# Stepwise substitutions in a minibinder against a bacterial Zn-ribbon OB-fold protein

The target is a bacterial Zn-ribbon domain-containing OB-fold protein.

Target sequence: MNNAHALAGDPYVAAFPENLPFWEAAARGRLLLPRCADCGQAHWHPRAHCPYCRSEAVRWEEASGRGTIHACTVIRRPDSHCVLAYVQVEEGPLMMTNIIDAAPEDLHIGMAVRCDFRATAEGRHAPVFRPA

Starting binder sequence: MSLEEKMIKAAKKLLKEQGIDFEKEVKETNYGPMILDEDEDEDFLYVRFKDGSSVAFGYDKEENKLRQYSGMNPEGKIVEDDDSKTTPIEN

Predicted complex (target, then binder):
């Protein structure tokens, strides 16, 4: 699926055009993480400079999609709710994301999860995590 | 001050009102936008306590307020609070 033209029109994507590769890969079910070639660390949120060593040698790499719950909670809104979580991905960083397909009472710190994707109304495919 | 720094300051105030001393009891904080918030780019602040419990805060940009959400108890299970707590964000 080629979604590049639709994504280019998305205001959220347009605000950070350097992140277009992330969204294009997400549309294909692939999770990318930025990794610094100088210090070797991956980070989240994606940035053009490594937040640890300030190097510009940041490259996209495909992540495994595996992680564990670091923290989570339920966010209640008037006509919706979601599970907000920090997931420690295998590559190192914490990702703020959502947990799907699990009852809140079944969630716990350290629980194994895997990445999936859900389309937004604007056409992005947002990374989410579900029980492994 | 960044929005993150403002949210941390407001969170300290809300926690103090609940009898919680941020400097003594907090182990870590994590900040970032929620990815799957369909119509909002709401920023969230997670606060984890040394006893293993946690609480999440969101930023209500229309009212310029910090909103406290549910968290996790020391056993690592989600606990929900029926009362929403808020405090203004300082400029």
């Amino acid at each position: 699926m080629n979604n590049a033209h639709a994504l280019a029109g998305d205001p959220y994507v347009a605000a950070f055009p350097e992140n277009l590769p992330f969204w294009e890969a997400a549309a294909r079910g692939r999770l990318l993480l930025p990794r610094c070639a100088d210090c070797g660390q991956a980070h989240w949120h994606p940035r053009a400079h490594c937040p640890y060593c300030r190097s510009e040698a940041v490259r996209w790499e495909e992540a495994s999609g595996r992680g564990t719950i670091h923290a989570c909670t339920v966010i209640r809104r008037p006509d919706s709710h979601c599970v907000l979580a920090y997931v420690q991905v295998e590559e190192g960083p914490l990702m703020m994301t959502n947990i799907i397909d699990a009852a809140p009472e079944d969630l716990h710190i350290g629980m194994a999860v895997r990445c999936d994707f859900r389309a937004t109304a604007e056409g992005r495919h947002a990374p989410v995590f579900r029980p492994a | 001050m960044s929005l993150e720094e403002k949210m941390i300051k407001a969170a300290k105030k809300l926690l103090k009102e609940q009898g919680i001393d941020f400097e003594k009891e907090v182990k870590e904080t994590n900040y970032g936008p929620m990815i799957l918030d369909e119509d909002e780019d709401e920023d969230f602040l997670y606060v984890r306590f040394k006893d293993g419990s946690s609480v999440a805060f969101g930023y209500d940009k229309e009212e310029n307020k910090l909103r406290q959400y549910s968290g996790m108890n020391p056993e690592g299970k989600i606990v929900e609070d029926d009362d929403s707590k808020t405090t203004p964000i300082e400029n």

Every structure and binding effect described here is computed, and none is measured.

Step 1. Given E38G+Y46W, the model expects binding that is essentially unaltered from the baseline, the best design so far and here the starting binder. On the binder's second strand, Y46 lies against target A71, C72, T73, L84, A85 and Y86 and hydrogen-bonds to the target backbone. Tryptophan keeps most of that surface but none of the bonds, which suggests they are dispensable. Loop position 38 has no lasting contact either way. Neither substitution is kept.

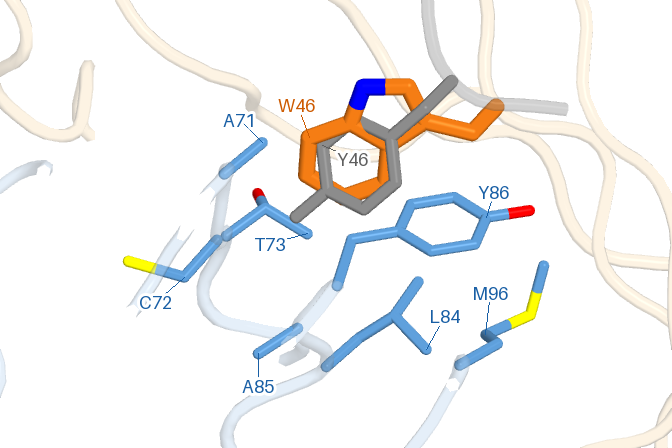
Y46W beside target A71, C72, T73, L84 and Y86, with the old side chain gray, the new one orange and target residues blue. Dashes in these pictures mark polar contacts in a single prediction; only those that persist from model to model count as bonds in the text.

Step 2. R48E+I78V has a neutral predicted influence on binding. On the second strand, glutamate still hydrogen-bonds to target H70, as arginine did through that residue's backbone. In a binder loop, I78 touches target C72, V74, P104 and L107, while the shorter valine reaches only L107. This hydrophobic contact seems to tolerate trimming. The baseline stands.

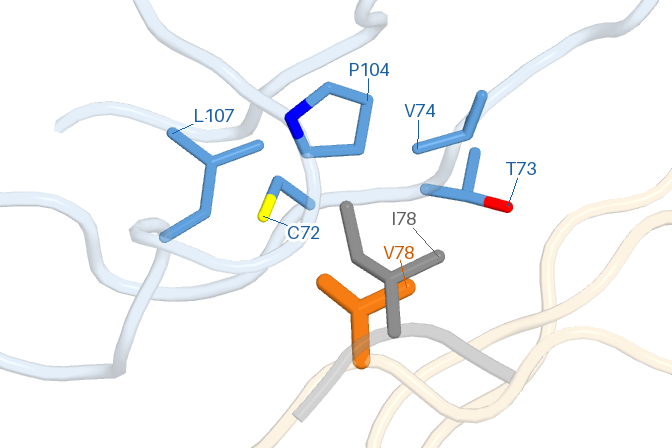
I78V with target C72, V74, P104 and L107.

Step 3. The predicted outcome for G76K+K77F, compared with the baseline, is a wash. Both loop positions originally just graze the target. K76 now meets target C72 and L107 and bonds to the backbone of P104 and L107, while F77 pairs its backbone with target C72 and V74. The binder shifts, however, and its E28 loses a bond to target H70, so gains and losses may cancel. Both substitutions are dropped.

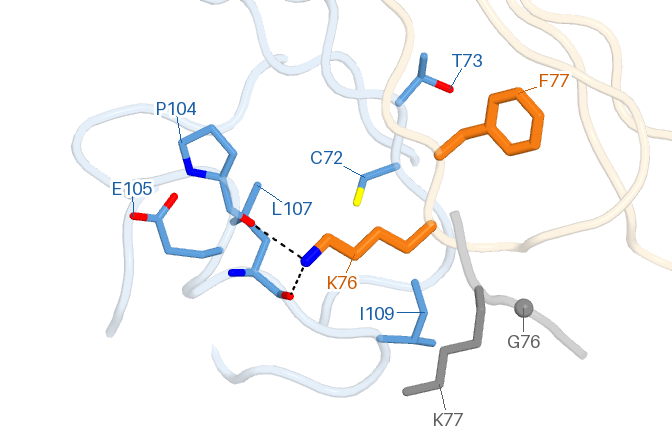
G76K+K77F near target C72, T73, P104 and L107, with the old binder overlaid on the new pose.

Step 4. M72R appears inconsequential for predicted binding. On the binder's fourth strand, methionine rests against target A71, C72, H108 and I109. Arginine instead hydrogen-bonds to the backbone of target C72 and P104. Either long side chain seems able to find partners here, and the baseline keeps methionine.

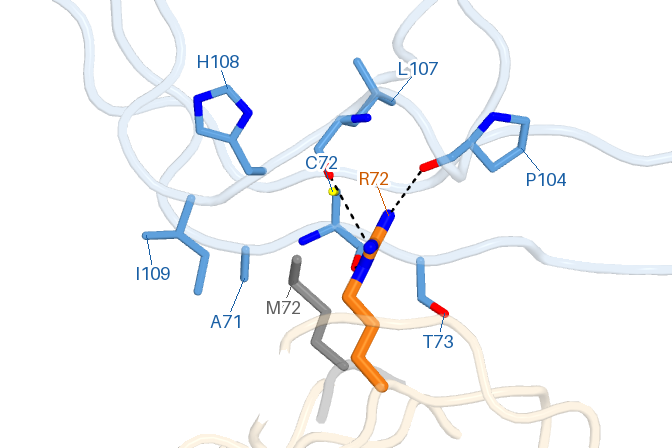
M72R among target A71, C72, P104, H108 and I109.

Step 5. Given E40Y+Y46M, the model expects improved binding. Loop residue E40 has no stable partner, whereas tyrosine lies against target I75 and R77. M46 gives up tyrosine's hydrogen bonds but stays against target A71, C72 and Y86, consistent with a mainly hydrophobic role for this position. Either substitution could supply the gain, and both enter the baseline.

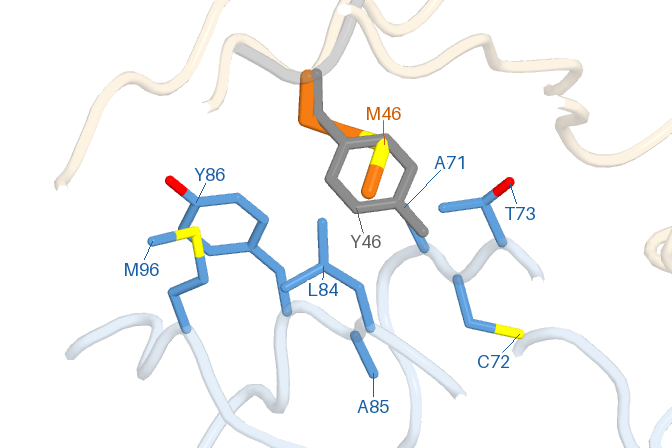
Y46M with target A71, C72, L84 and Y86.

Step 6. G32I+G71Y+M72S strongly disfavors predicted binding, and the model cannot place the binder reliably. The two strand glycines sit close to the target, G32 by Y86 and M96, and G71 by C72 and T73. Bulky replacements might crowd the interface, and serine is too short to reproduce methionine's contacts, but without a dependable structure these are guesses. All three are discarded.

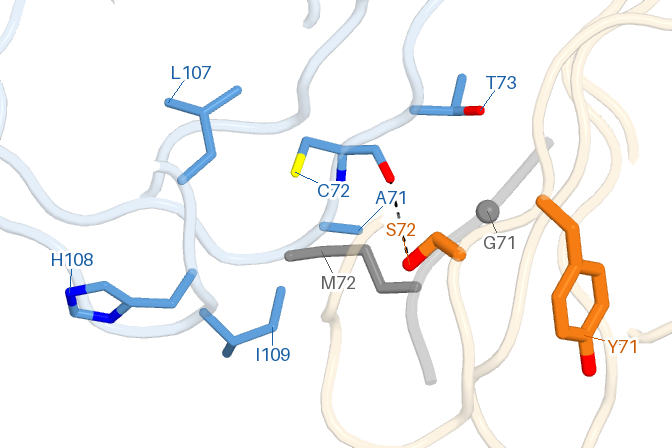
G71Y and M72S near target A71, C72, T73, H108 and I109.

Step 7. Against the baseline, the computed outcome for L36V+D37Q is no real change. These loop residues give up a hydrophobic contact with target A126 and a salt bridge to target R77, and their replacements only skim the area around target R124. Neither contact seems essential in this pose. The baseline is unchanged.

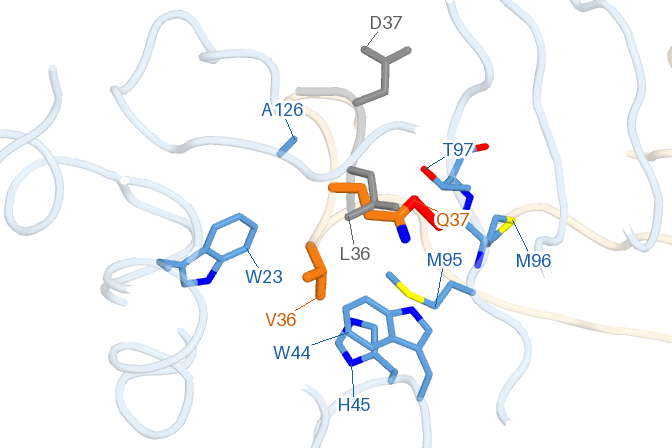
L36V+D37Q with target H45, M96, T97 and A126, the old binder overlaid on the new pose.

Step 8. N30M+M34Y appears beneficial to predicted binding. On the first strand, M30 keeps asparagine's backbone bond and contact with target Y86, and extends to target H70 and L94. In the following loop, M34 touches only target L84, while tyrosine also covers M96, T97 and N98 and hydrogen-bonds to N98. Burying more surface plausibly helps, though the credit cannot be divided. Both are carried forward.

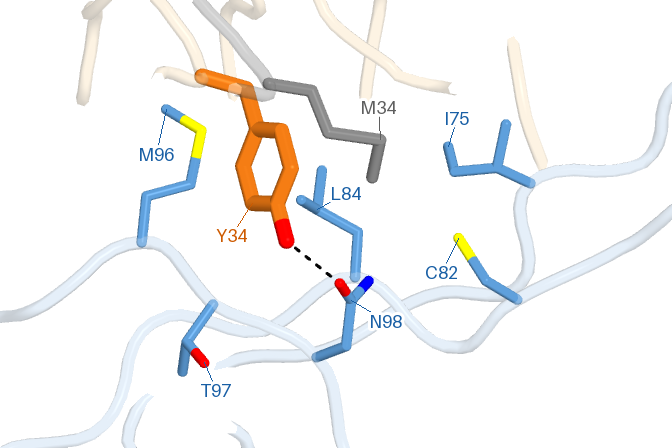
M34Y against target L84, M96, T97 and N98.

Step 9. Given Y34A+D41E+G71R, the model expects greatly improved binding. Alanine retains only target M96 from tyrosine's broad footprint. Loop residue 41, previously just near target Y12, forms a salt bridge with target R124. R71 merely brushes target T73, where glycine made a backbone bond. The binder also repositions, bringing its I35 against target T120 and A126 and its L36 against target I75. The new fit may matter more than any single side chain. All three join the baseline.

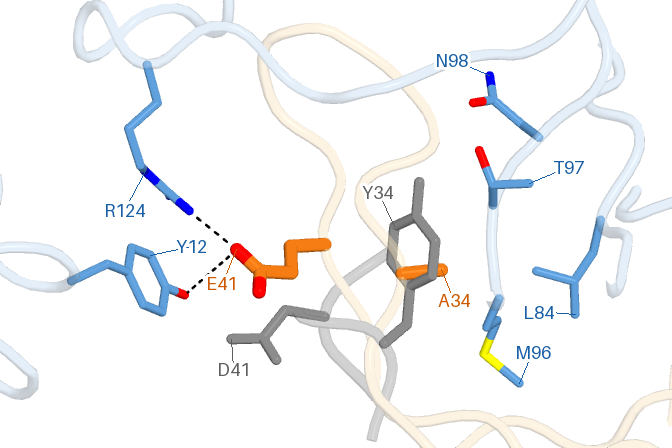
Y34A and D41E with target Y12, M96, N98 and R124.

Step 10. L36I is predicted to be neutral for binding. Leucine now touches target I75, C82, L84 and N98, with a backbone bond to N98, whereas isoleucine reaches only R77 and C82. Binder E41 also loses its salt bridge, while binder D37 gains a bond to target S80. The loop seems to have several comparable arrangements. Leucine stays.

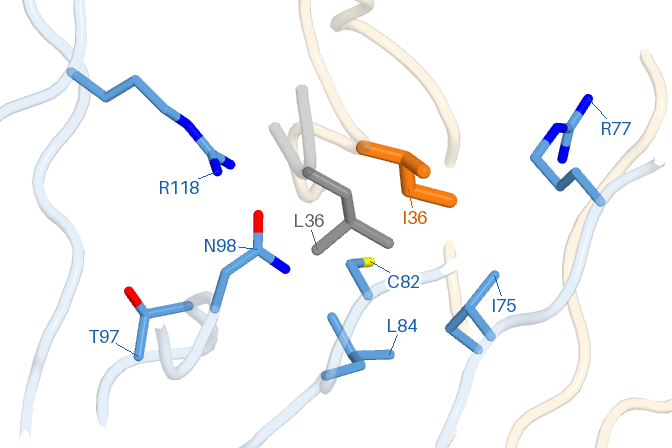
L36I near target I75, R77, C82, L84 and N98.

Step 11. The predicted result of Y40E is a draw with the baseline. Tyrosine's contacts with target I75 and R77 disappear, and glutamate only grazes target Y12. Binder E42 picks up a salt bridge to target R77, which may compensate. The ring is apparently not required in this pose, though the baseline retains it.

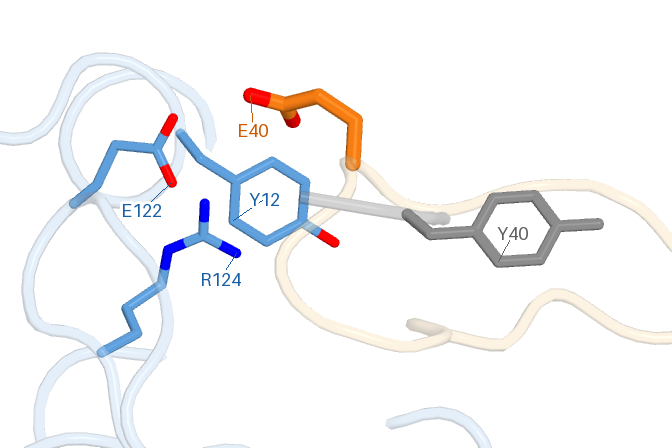
Y40E near target Y12, E122 and R124, with the old binder overlaid on the new pose.

Step 12. E38Q+A56S+Y69Q appears very detrimental to predicted binding. Loop residue 38 leaves target T120 and a backbone pairing with A121 for target T97. On the third strand, S56 gains a hydrogen bond to target T73, but on the fourth, Q69 loses tyrosine's close contact with target I75. The pose changes too. Uncovering hydrophobic I75 could be costly, though no substitution is isolated. None is kept.

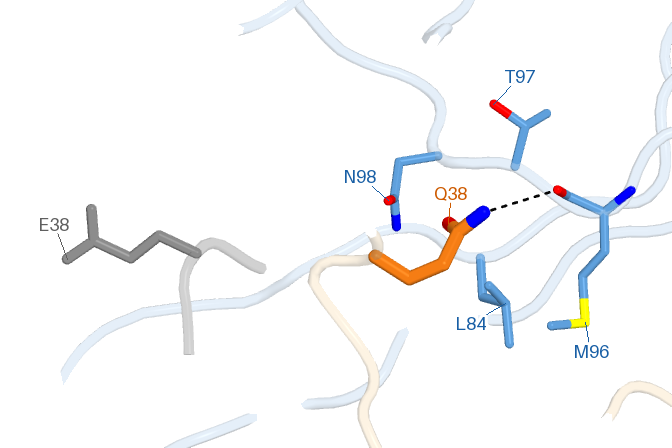
E38Q near target L84, M96, T97 and N98, with the old binder overlaid on the new pose.

Step 13. Given P33L, the model expects diminished binding. Proline, just after the first strand, rests on target H45, while leucine turns to target Y12. Binder M30 loses target H70, and binder I35 loses target T120 and A126. A larger hydrophobic group may simply suit this spot poorly. Proline remains.

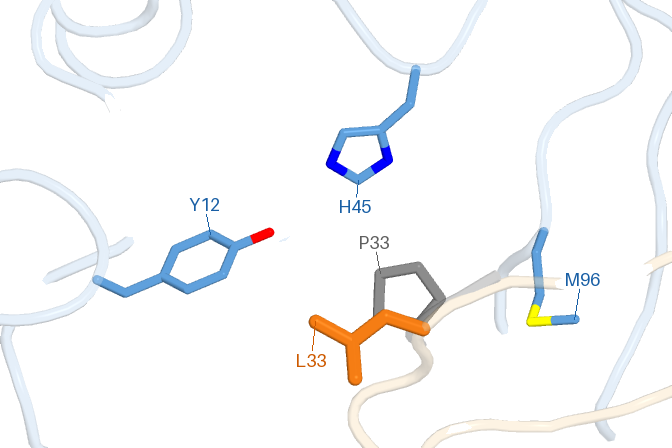
P33L with target Y12, H45 and M96.

Step 14. M30V+M72Q strongly disfavors binding in the prediction. Valine keeps target Y86 and meets M96 but no longer reaches H70. M72, which now spans target C72, T73, V74 and P104, becomes a glutamine that touches and hydrogen-bonds to T73 alone. The binder shifts, and its Y31 loses a backbone bond to target Y86. Reduced reach at either position may be responsible. Both methionines stay.

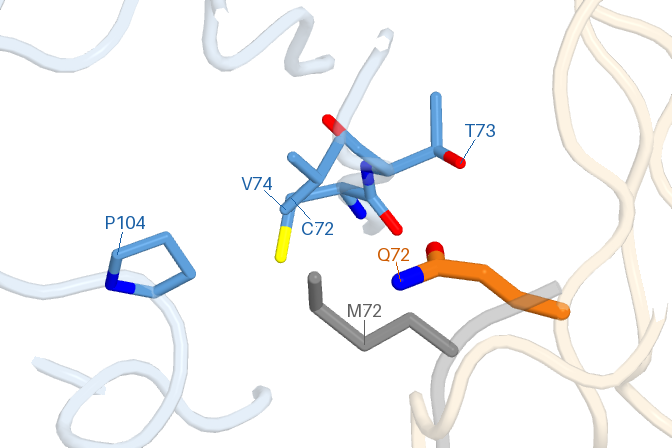
M72Q beside target C72, T73, V74 and P104.

Step 15. Relative to the baseline, the predicted outcome for A34L+D39E+I78F is a large loss. Among these loop residues, L34 trades target M96 for L84, E39 loses aspartate's salt bridge to target R77, and F78 adds target R76 to its V74 contact. Binder I35 and L36 also shed contacts. Disturbance of that loop is a possible cause, but the contacts single out no culprit. The baseline holds.

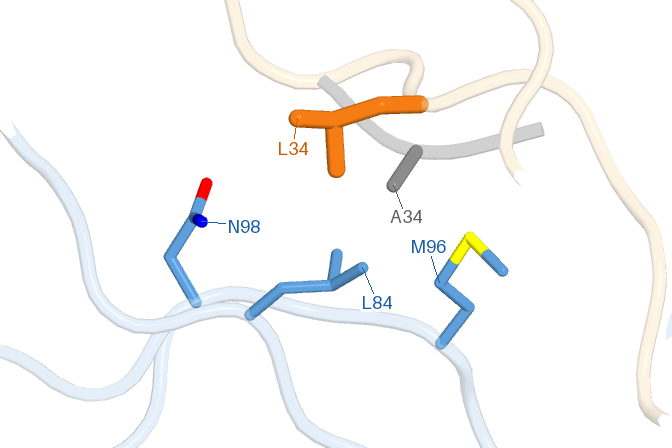
A34L with target L84, M96 and N98.

Step 16. E28Q+A34E appears to make little difference to predicted binding. On the first strand, glutamine preserves the hydrogen bond to target H70, so charge seems unnecessary there. E34 exchanges contact with target M96 for a salt bridge to target R77, perhaps offsetting contacts lost by binder I35 and L36. Neither is adopted.

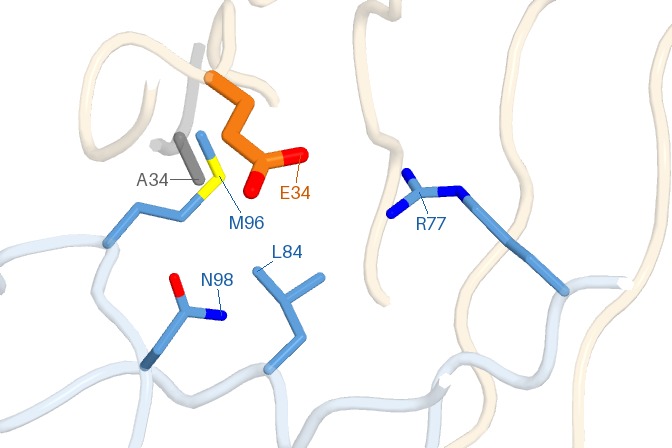
A34E with target R77, L84, M96 and N98.

Step 17. Given P33E, the model expects improved binding. Proline's contact with target H45 gives way to a salt bridge with target R47, and binder M30 and G32 gain backbone bonds to target Y86. Since leucine also removes the proline yet fares worse, the likely advantage is the negative charge, which complements the nearby arginine. P33E enters the baseline.

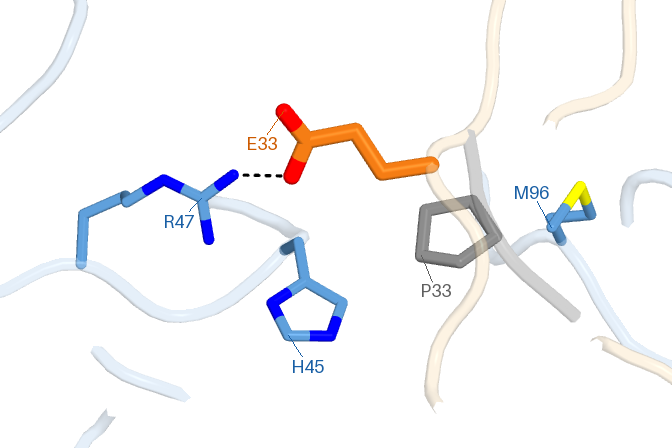
P33E with target H45, R47 and M96.

Step 18. E28A+Y31W+I35V is predicted to weigh heavily against binding. Alanine cannot hydrogen-bond to target H70, and V35 loses isoleucine's backbone bond to target R124, while W31 keeps the backbone bond to target Y86. Binder D39 also loses its salt bridge to target R118. These broken polar links may account for the decline, although their shares are unknown. All three are discarded.

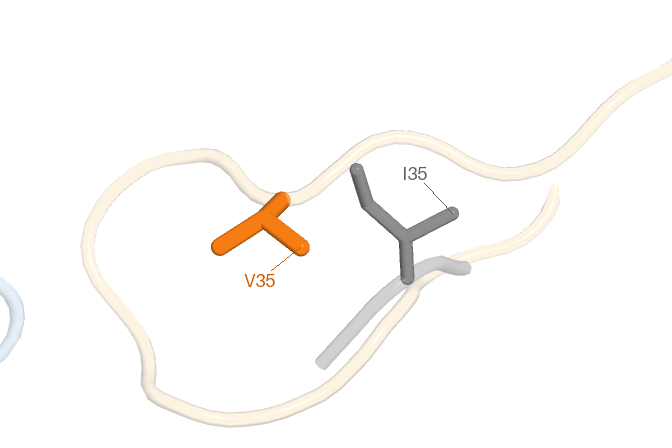
I35V, with the old binder overlaid on the new pose and no target residue close enough to draw.

Step 19. The predicted outcome for S70Q+M72Q is a large loss against the baseline. On the fourth strand, position 70 gives up its backbone bond to target T73 and touches target R76 instead. Q72 again contacts only target T73, and binder Y31 and G32 lose their backbone bonds to target Y86. Glutamine at 72 recurs from step 14, making it a suspect, though it is never tested alone. Neither substitution is kept.

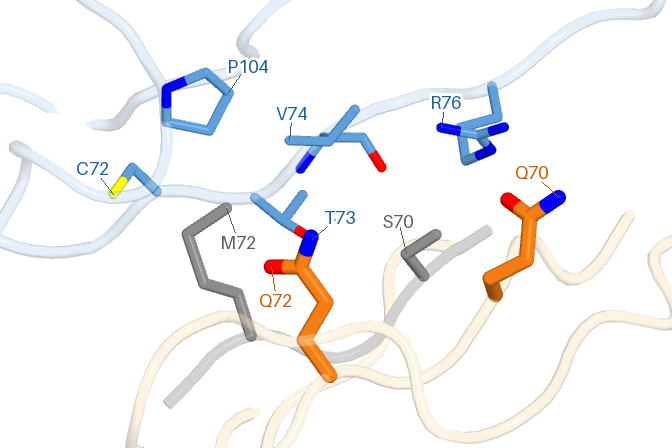
S70Q+M72Q with target C72, T73, V74, R76 and P104.

The best design is the baseline from step 17, which carries N30M+P33E+M34A+E40Y+D41E+Y46M+G71R. Its interface is confidently modelled, and its predicted binding is far better than the starting binder's.

Final binder sequence: MSLEEKMIKAAKKLLKEQGIDFEKEVKETMYGEAILDEDYEEDFLMVRFKDGSSVAFGYDKEENKLRQYSRMNPEGKIVEDDDSKTTPIEN

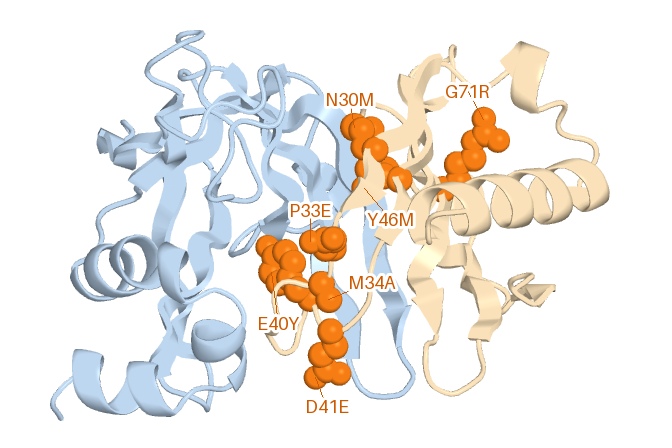
The whole final complex, with the target pale blue, the binder pale orange and side chains that differ from the start as orange spheres.

For this target, the predictions favor binder strands that combine backbone hydrogen bonds with hydrophobic cover. Binder positions 30 to 32 bond to target Y86, and S70 bonds to target T73. Methionines at binder positions 30 and 46 lie against target Y86, while binder F44 and Y69 cover target I75. Binder position 72 seems to want a long side chain, methionine or arginine, that reaches target C72 and P104. Positions 28 and 48 suit hydrogen-bonding partners for target H70.

In the binder's loops, the predictions favor acidic residues facing the target's arginines. The clearest case is E33 with target R47, supported by D37 and D39 with target R118, E42 with target R77 and D81 with target R76. Binder positions 36 and 40 are more forgiving, and alanine suffices at 34.

The predictions argue against leucine at binder position 33. More tentatively, because these come from combined substitutions, they disfavor glutamine or serine at 72, bulk at G32, shortening M30, and removing the ring at 69 or the hydrogen bond at 28.